Designing a minibinder for D,D-heptose 1,7-bisphosphate phosphatase

The target is D,D-heptose 1,7-bisphosphate phosphatase from Bacillota.

Target sequence: MKVAFLDRDGTINLDYPDEKWKLIREPKMLEGSIEGMKFLLSKGYQIIILTNQYIIGDGIISIEQYYEFTNKLLECLKSNEIEILDIFFCPHSKSKNCDCCKPKTGMMKKVLEKYPEINLEKSFFLW

Starting binder sequence: QYRGTFYVSKEAAKYIEDVKKYLPEFKEYPVGKEGDWYYVKIDPKKRKVFWKFLIYFLLYYFFQ

Modelled complex:
């Protein structure tokens, strides 16, 4: 199985300054992201999202706000015939110094535990 | 910073250079190696440029 590992904010959907995320209820898709993800699927890639979400740990948004946004993102993708394989996120504040915040490898380790069939040599990453 | 970095394996690294050769707007993006991964740093403020780069990279990769 070959995978495209995609960043979420600023790649798939519009990113914002940290404090503005309090006001964001749903994704705004970036130009080319839907077409690009369709192209990846057409070439036999699965898509996994890997996203740092330190604004949860910093208390800017709740875990419930994160899941609400995520569900609306998945609804938008599905309405465009895009099904991603999975999403992994790091909720820890920047001060936590956790092992899962990109570019650290904690999320990727969890991915490889869940999907041992991934062929990393045929896969690629946008961090 | 790491954001906007596109990583591929050694096998696919030549296709980064193919895209940069044929699409001059990508000529200036830095390339490098980090462990077993080869990369190109695409401007994090120009993410639609990433999707164009990716499409052309896959076209070269799959037409081989």
């Amino acid at each position: 199985m070959k995978v495209a590992f995609l960043d979420r904010d600023g790649t798939i959907n519009l990113d914002y300054p940290d404090e503005k995320w309090k006001l964001i209820r749903e994704p705004k898709m970036l130009e080319g992201s839907i077409e690009g993800m369709k192209f990846l699927l057409s070439k036999g890639y699965q898509i996994i999202i890997l996203t740092n979400q330190y604004i949860i740990g910093d208390g800017i948004i709740s875990i419930e706000q994160y899941y609400e946004f995520t569900n609306k993102l998945l609804e938008c993708l599905k309405s465009n015939e895009i099904e991603i394989l999975d999403i992994f996120f790091c909720p820890h504040s920047k001060s936590k110094n956790c092992d899962c915040c990109k570019p650290k490898t904690g999320m990727m380790k969890k991915v490889l535990e869940k999907y041992p069939e991934i062929n990393l040599e045929k896969s690629f990453f946008l961090w | 910073q790491y954001r906007g970095t596109f990583y591929v394996s050694k096998e696919a690294a030549k296709y980064i250079e193919d895209v940069k050769k044929y699409l001059p707007e990508f000529k200036e993006y830095p390339v490098g190696k980090e462990g077993d991964w080869y990369y190109v740093k695409i401007d994090p403020k120009k993410r639609k440029v990433f999707w164009k780069f990716l499409i052309y990279f896959l076209l070269y990769y799959f037409f081989q």

All structures and binding effects described here are predicted by computation, not measured in a laboratory.

Which way do T5S and F6L together shift affinity for the target? Downward, by prediction. Both sit on the binder's first strand, where Ser5 keeps threonine's backbone hydrogen bond to target Trp127, and Leu6 touches target Leu126 as well as Phe124. Elsewhere, binder Arg47 loses its salt bridge to target Asp7, and binder Tyr2 leaves target Lys102. Neither replacement can be blamed alone, and the starting design remains the parent, the best design so far.

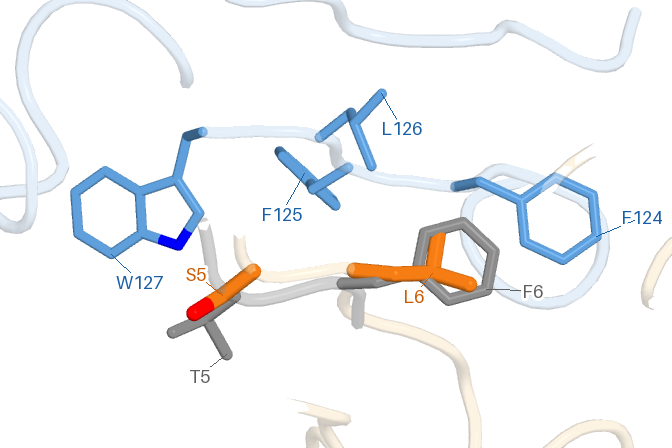
T5S and F6L beside target Phe124, Phe125, Leu126 and Trp127, with old side chains in gray, new ones in orange and target residues in blue. The close-ups each come from a single predicted structure, whose polar contacts are dashed; the text goes by what most predictions agree on, which may be fewer bonds.

Should a variant with Y7F and S9P be a priority to make? No, predicted binding falls. Binder Phe7 preserves the tyrosine's strand pairing and its contacts with target Phe125 and Trp127. In the following loop, Pro9 still touches target Glu121 but cannot donate serine's hydrogen bond to that residue's backbone. Binder Arg47 also loses polar links to target Asp7 and Thr11, so the cost has several possible sources.

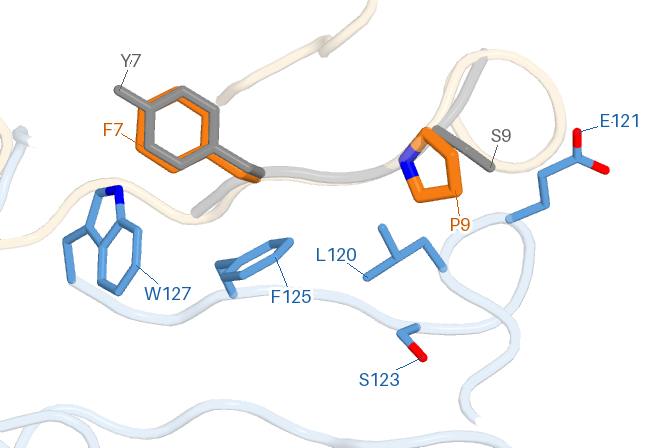
Y7F and S9P with target Glu121, Phe125 and Trp127.

Is combining F6L with W37L likely to harm binding? Yes, it is predicted to be harmful. Binder Leu6 keeps the contact with target Phe124. On the binder's third strand, however, Trp37 spans target Leu120 and Phe125, while leucine reaches only Phe125. Covering less of this hydrophobic patch is a plausible cost.

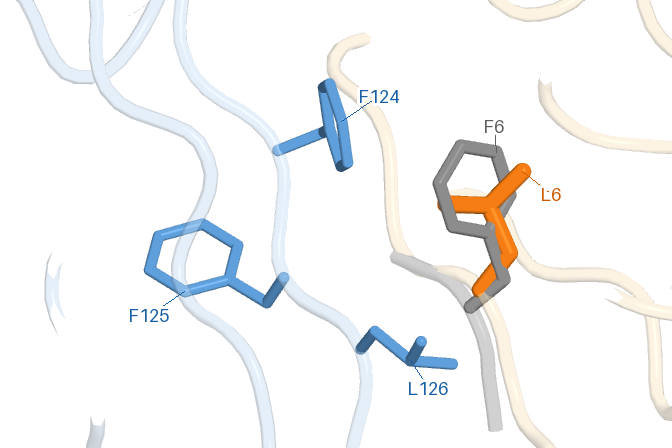
F6L next to target Phe124, Phe125 and Leu126.

Does binding go up, go down or stay flat after W37L and F50L? Down, in the prediction. Binder Leu37 again falls short of target Leu120. In the binder's second helix, Leu50 keeps phenylalanine's contact with target Leu126 but gives up Thr11. Both variants containing W37L lose, which suggests that the large ring is useful, though neither isolates it.

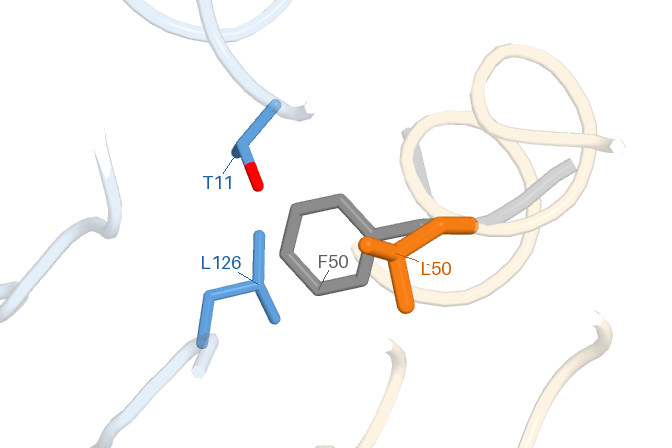
F50L facing target Thr11 and Leu126.

Is the variant with R3K and V8A worth pursuing? No, it is expected to bind worse. In the parent, the binder's loop residue Arg3 forms a salt bridge with target Asp15, and its strand residue Val8 only grazes target Phe124. The variant cannot be placed reliably on the target, so its contacts offer no explanation.

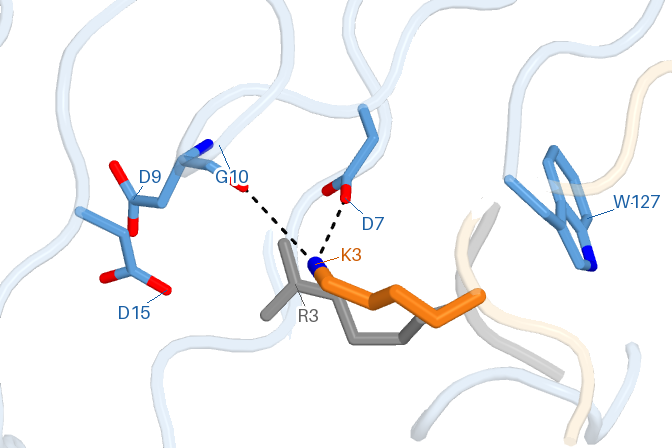
R3K near target Asp7, Asp9, Asp15 and Trp127.

Do L54M and I55M favour or disfavour binding? Neither, as predicted binding is about the same. In the binder's second helix, Met54 retains leucine's contacts with target Leu40 and Phe124 and adds Gly36, while Met55 replaces isoleucine against target Phe39. This surface appears to accept flexible hydrophobic side chains without rewarding them, and the parent stays.

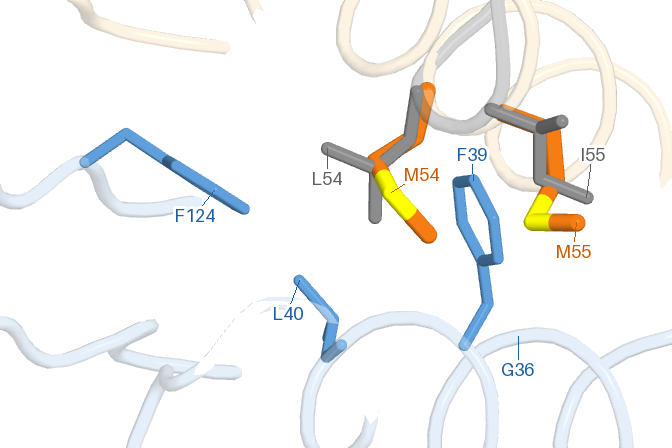
L54M and I55M against target Gly36, Phe39, Leu40 and Phe124.

In which direction do F6L and F50I move affinity? Upward, according to the prediction. Binder Leu6 now touches target Leu126 along with Phe124, and Ile50 meets Leu126 from the helix while letting go of Thr11. Binder Gly4 gains a backbone hydrogen bond to target Trp127, although Arg47 loses its bonds to target Asp7 and Thr11. Since F6L loses with other partners, these aliphatic side chains may fit around Leu126 best as a pair. This variant becomes the parent.

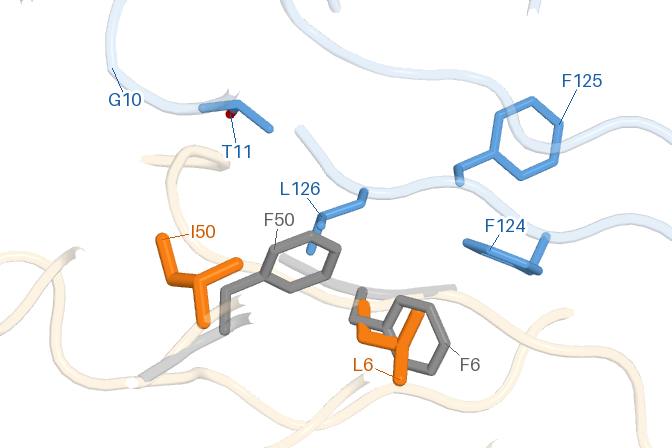
F6L and F50I around target Thr11, Phe124 and Leu126.

Does L58A deserve priority? No, modelled binding drops. Leu58, further along the binder's second helix, lies against target Phe39, Leu40 and Tyr45, whereas alanine reaches only Phe39. Nearby binder Leu54 also loses target Leu40. A lone methyl group probably leaves this hydrophobic site underfilled.

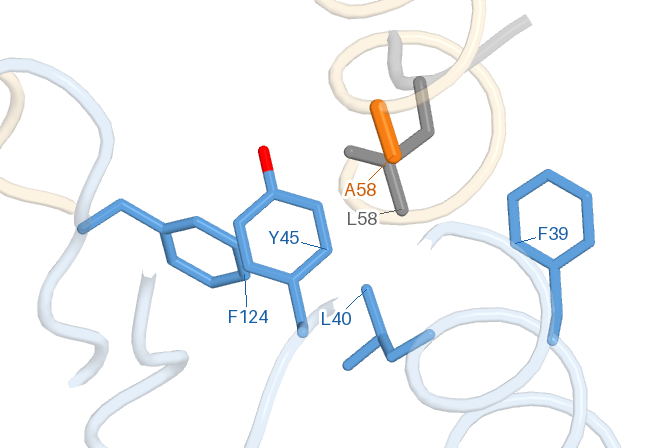
L58A with target Phe39, Leu40 and Tyr45.

Is L6I likely to hurt binding? Yes, the prediction is that it does. Binder Ile6 holds on to target Leu126 but loses Phe124, and binder Leu58 slips off target Leu40. Isoleucine is the same size as leucine but branches closer to the backbone, so shape seems to be what lets this position bridge Phe124 and Leu126.

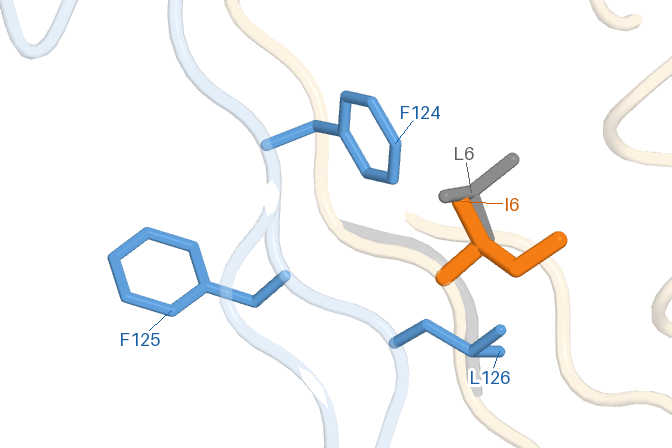
L6I beside target Phe124 and Leu126.

Is binding up, down or flat with T5Q? It is computed to be down. The binder's backbone hydrogen bond to target Trp127 survives, and the longer glutamine finds no new partner. Elsewhere, binder Tyr2 loses target Pro103, and binder Leu58 trades target Leu40 for Phe124. These shifts hint at a change in seating but do not clearly explain the loss.

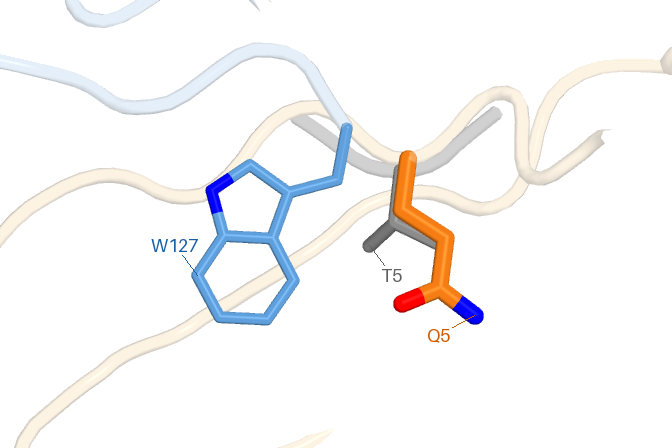
T5Q alongside target Trp127.

Is I50L worth pursuing for binding? Yes, it is predicted to bind better, and it becomes the parent. Both side chains touch target Leu126, so the contacts alone do not account for the gain. Leucine generally suits a helix better than isoleucine does, and it may fit more comfortably beside that target residue.

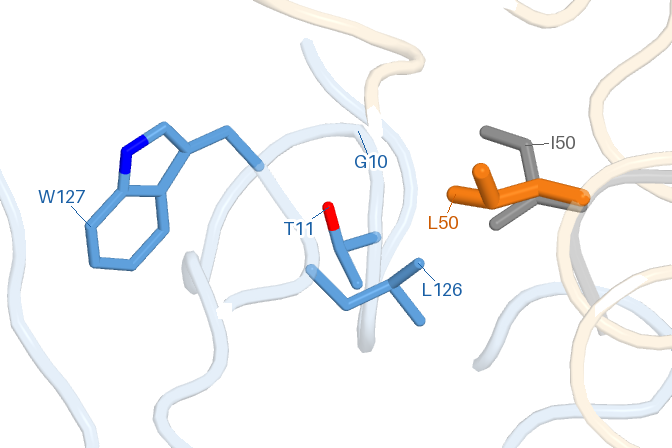
I50L near target Thr11, Leu126 and Trp127.

What does T5S on its own do for binding? It favours predicted binding and is carried forward. The backbone bond from binder position 5 to target Trp127 persists. Binder Arg47 gains a hydrogen bond to the Trp127 backbone as binder Gly4 loses its own, and binder Arg3 parts from target Asp15. The smaller serine may let this region settle differently. The same residues at positions 5 and 6 lose in the first variant, where the binder still has Phe50, so context appears to matter.

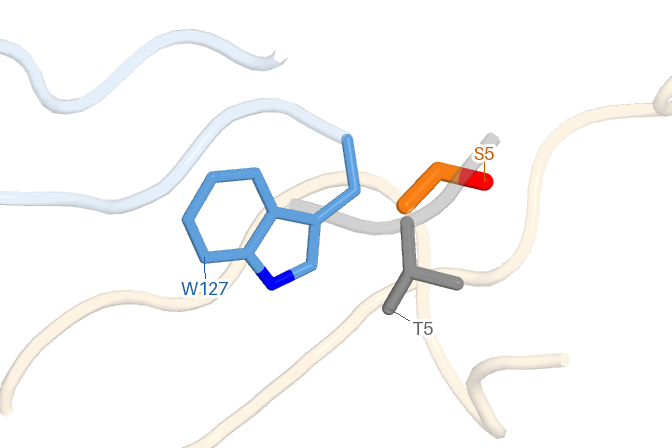
T5S next to target Trp127.

How do S9A and I55V shift affinity? Downward, by prediction. Binder Ala9 stays against target Glu121 without serine's hydrogen bond, and Val55 meets target Phe39 with a smaller side chain than isoleucine. Binder Tyr2 also loses target Lys102 and Trp127, while binder Glu11 comes close to the similarly charged target Glu121. Reduced packing and charge repulsion could both contribute.

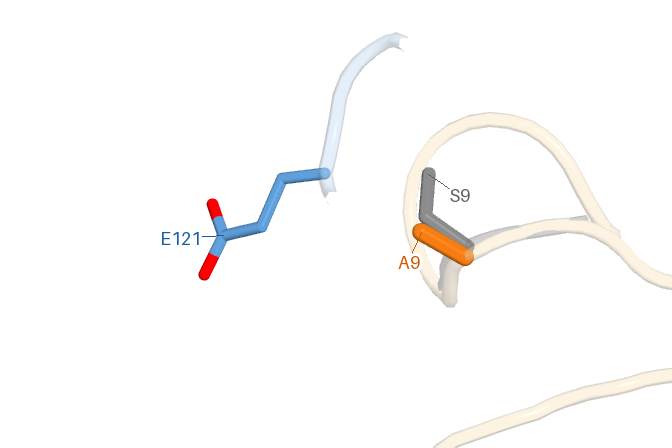
S9A beside target Glu121.

Should Y7F with L54P be high on the list to make? No, predicted binding falls sharply. Binder Phe7 again keeps its contacts with target Phe125 and Trp127. Pro54, though, abandons target Leu40 and Phe124 and touches Leu126 instead. Proline breaks a helix's backbone hydrogen bonding, making it the likelier culprit, although Y7F is not tested separately.

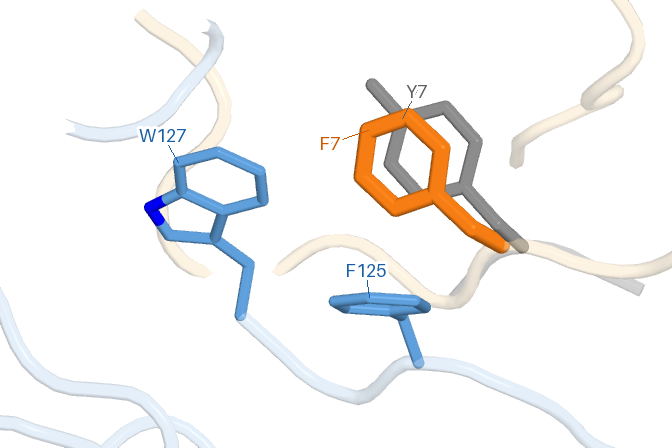
Y7F with target Phe125 and Trp127.

Is L50Y likely to be harmful? Yes, and the predicted loss is large. Binder Tyr50 keeps target Leu126, adds Thr11 and hydrogen-bonds to the backbone of target Trp127, while binder Arg3 gains salt bridges to target Asp7 and Asp15. Yet binder Arg47 loses its own bond to Trp127, and binder Leu58 leaves target Leu40. The bulky ring may crowd the site and displace the helix, a cost that extra contacts need not repay.

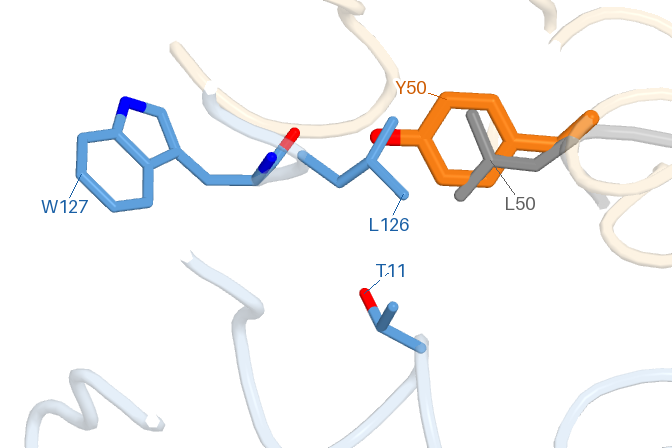
L50Y among target Thr11, Leu126 and Trp127.

Up, down or flat: where do S9P and F62L take binding? Up, in the prediction, and this variant becomes the parent. Binder Pro9 rests against target Glu121 without serine's hydrogen bond. Late in the second helix, Leu62 keeps phenylalanine's contact with target Lys43 but drops Tyr45, and binder Leu50 now reaches target Thr11. Proline may steady the loop, but it loses earlier alongside Y7F, and the contacts do not reveal which replacement helps here.

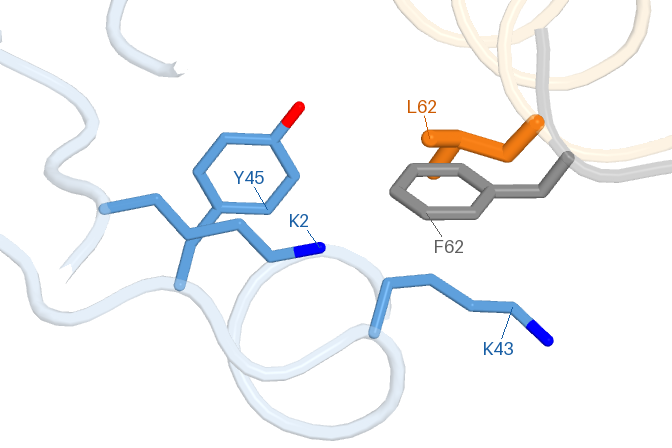
F62L near target Lys2, Lys43 and Tyr45.

Is the pairing of L6V and L50F worth pursuing? No, it is expected to bind much worse. Binder Val6 loses target Phe124 and Leu126 and only brushes Phe125. Phe50 touches target Thr11 and Leu126 just as leucine does, but binder Trp37 loses target Leu120 and binder Arg47 loses its bond to target Trp127. A short side chain on the strand and a ring on the helix plausibly spoil the fit around Leu126.

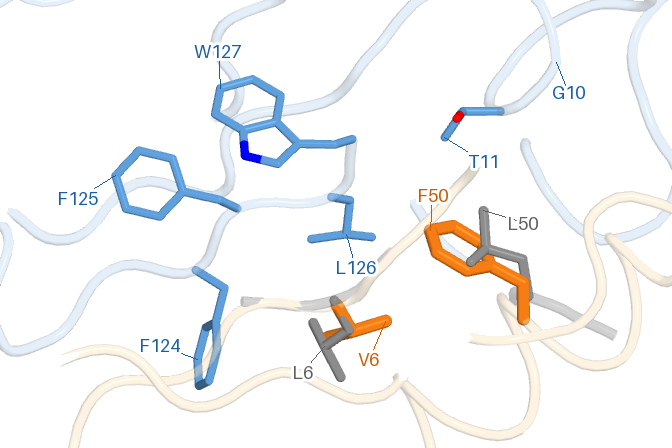
L6V and L50F around target Thr11, Phe124, Phe125 and Leu126.

Do L58Y and F63M work for or against binding? Strongly against it, by prediction. Binder Tyr58 keeps target Phe39 and Tyr45 and adds Lys43, while Met63, in the binder's tail, loses phenylalanine's contact with Lys43 and finds no stable substitute. Binder Glu11 also approaches target Glu121. Crowding at position 58 or the missing ring at 63 could be responsible.

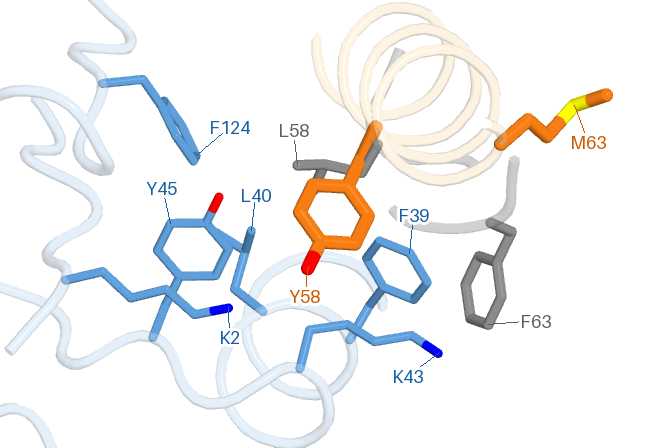
L58Y and F63M by target Phe39, Leu40, Lys43 and Tyr45.

The best design overall is the parent produced by S9P and F62L. It carries T5S, F6L, S9P, F50L and F62L relative to the start and is predicted to bind far better, with a confidently modelled interface.

Final binder sequence: QYRGSLYVPKEAAKYIEDVKKYLPEFKEYPVGKEGDWYYVKIDPKKRKVLWKFLIYFLLYYLFQ

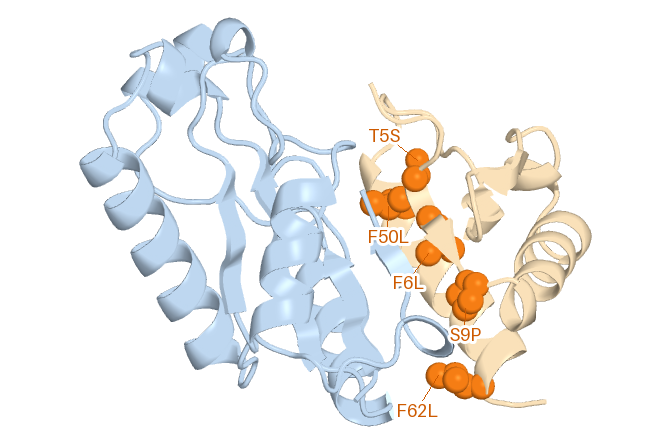
The final complex, with the target in pale blue, the binder in pale orange and side chains that differ from the start as orange spheres.

The predictions favour a binder that pairs a strand with target Phe125 and Trp127 and lays a hydrophobic helix alongside. On that strand, they prefer a small serine at position 5 and a leucine at 6 that spans target Phe124 and Leu126. Binder Tyr7 and Trp37 supply aromatic cover for target Phe125, and Tyr2 hydrogen-bonds to target Asn52. Pro9 and Leu62 are supported only as a pair.

On the binder's helix, the predictions favour leucine at 50 and medium-sized hydrophobic side chains at 54, 55 and 58, facing target Phe39, Leu40, Tyr45 and Phe124. Binder Trp51 makes broad contact between target Thr11, the helix around Gly36 and Leu126, while binder Arg47 hydrogen-bonds to target Gly10, Thr11 and Trp127, though neither is ever replaced. The single replacements argue against glutamine at 5, isoleucine at 6, tyrosine at 50 and alanine at 58. The paired ones suggest avoiding valine at 6, leucine at 37, proline at 54 and tyrosine combined with the loss of Phe63 at the helix's far end, at 58. Overall, well-fitting side chains around target Leu126 appear to count for more than added bulk or salt bridges.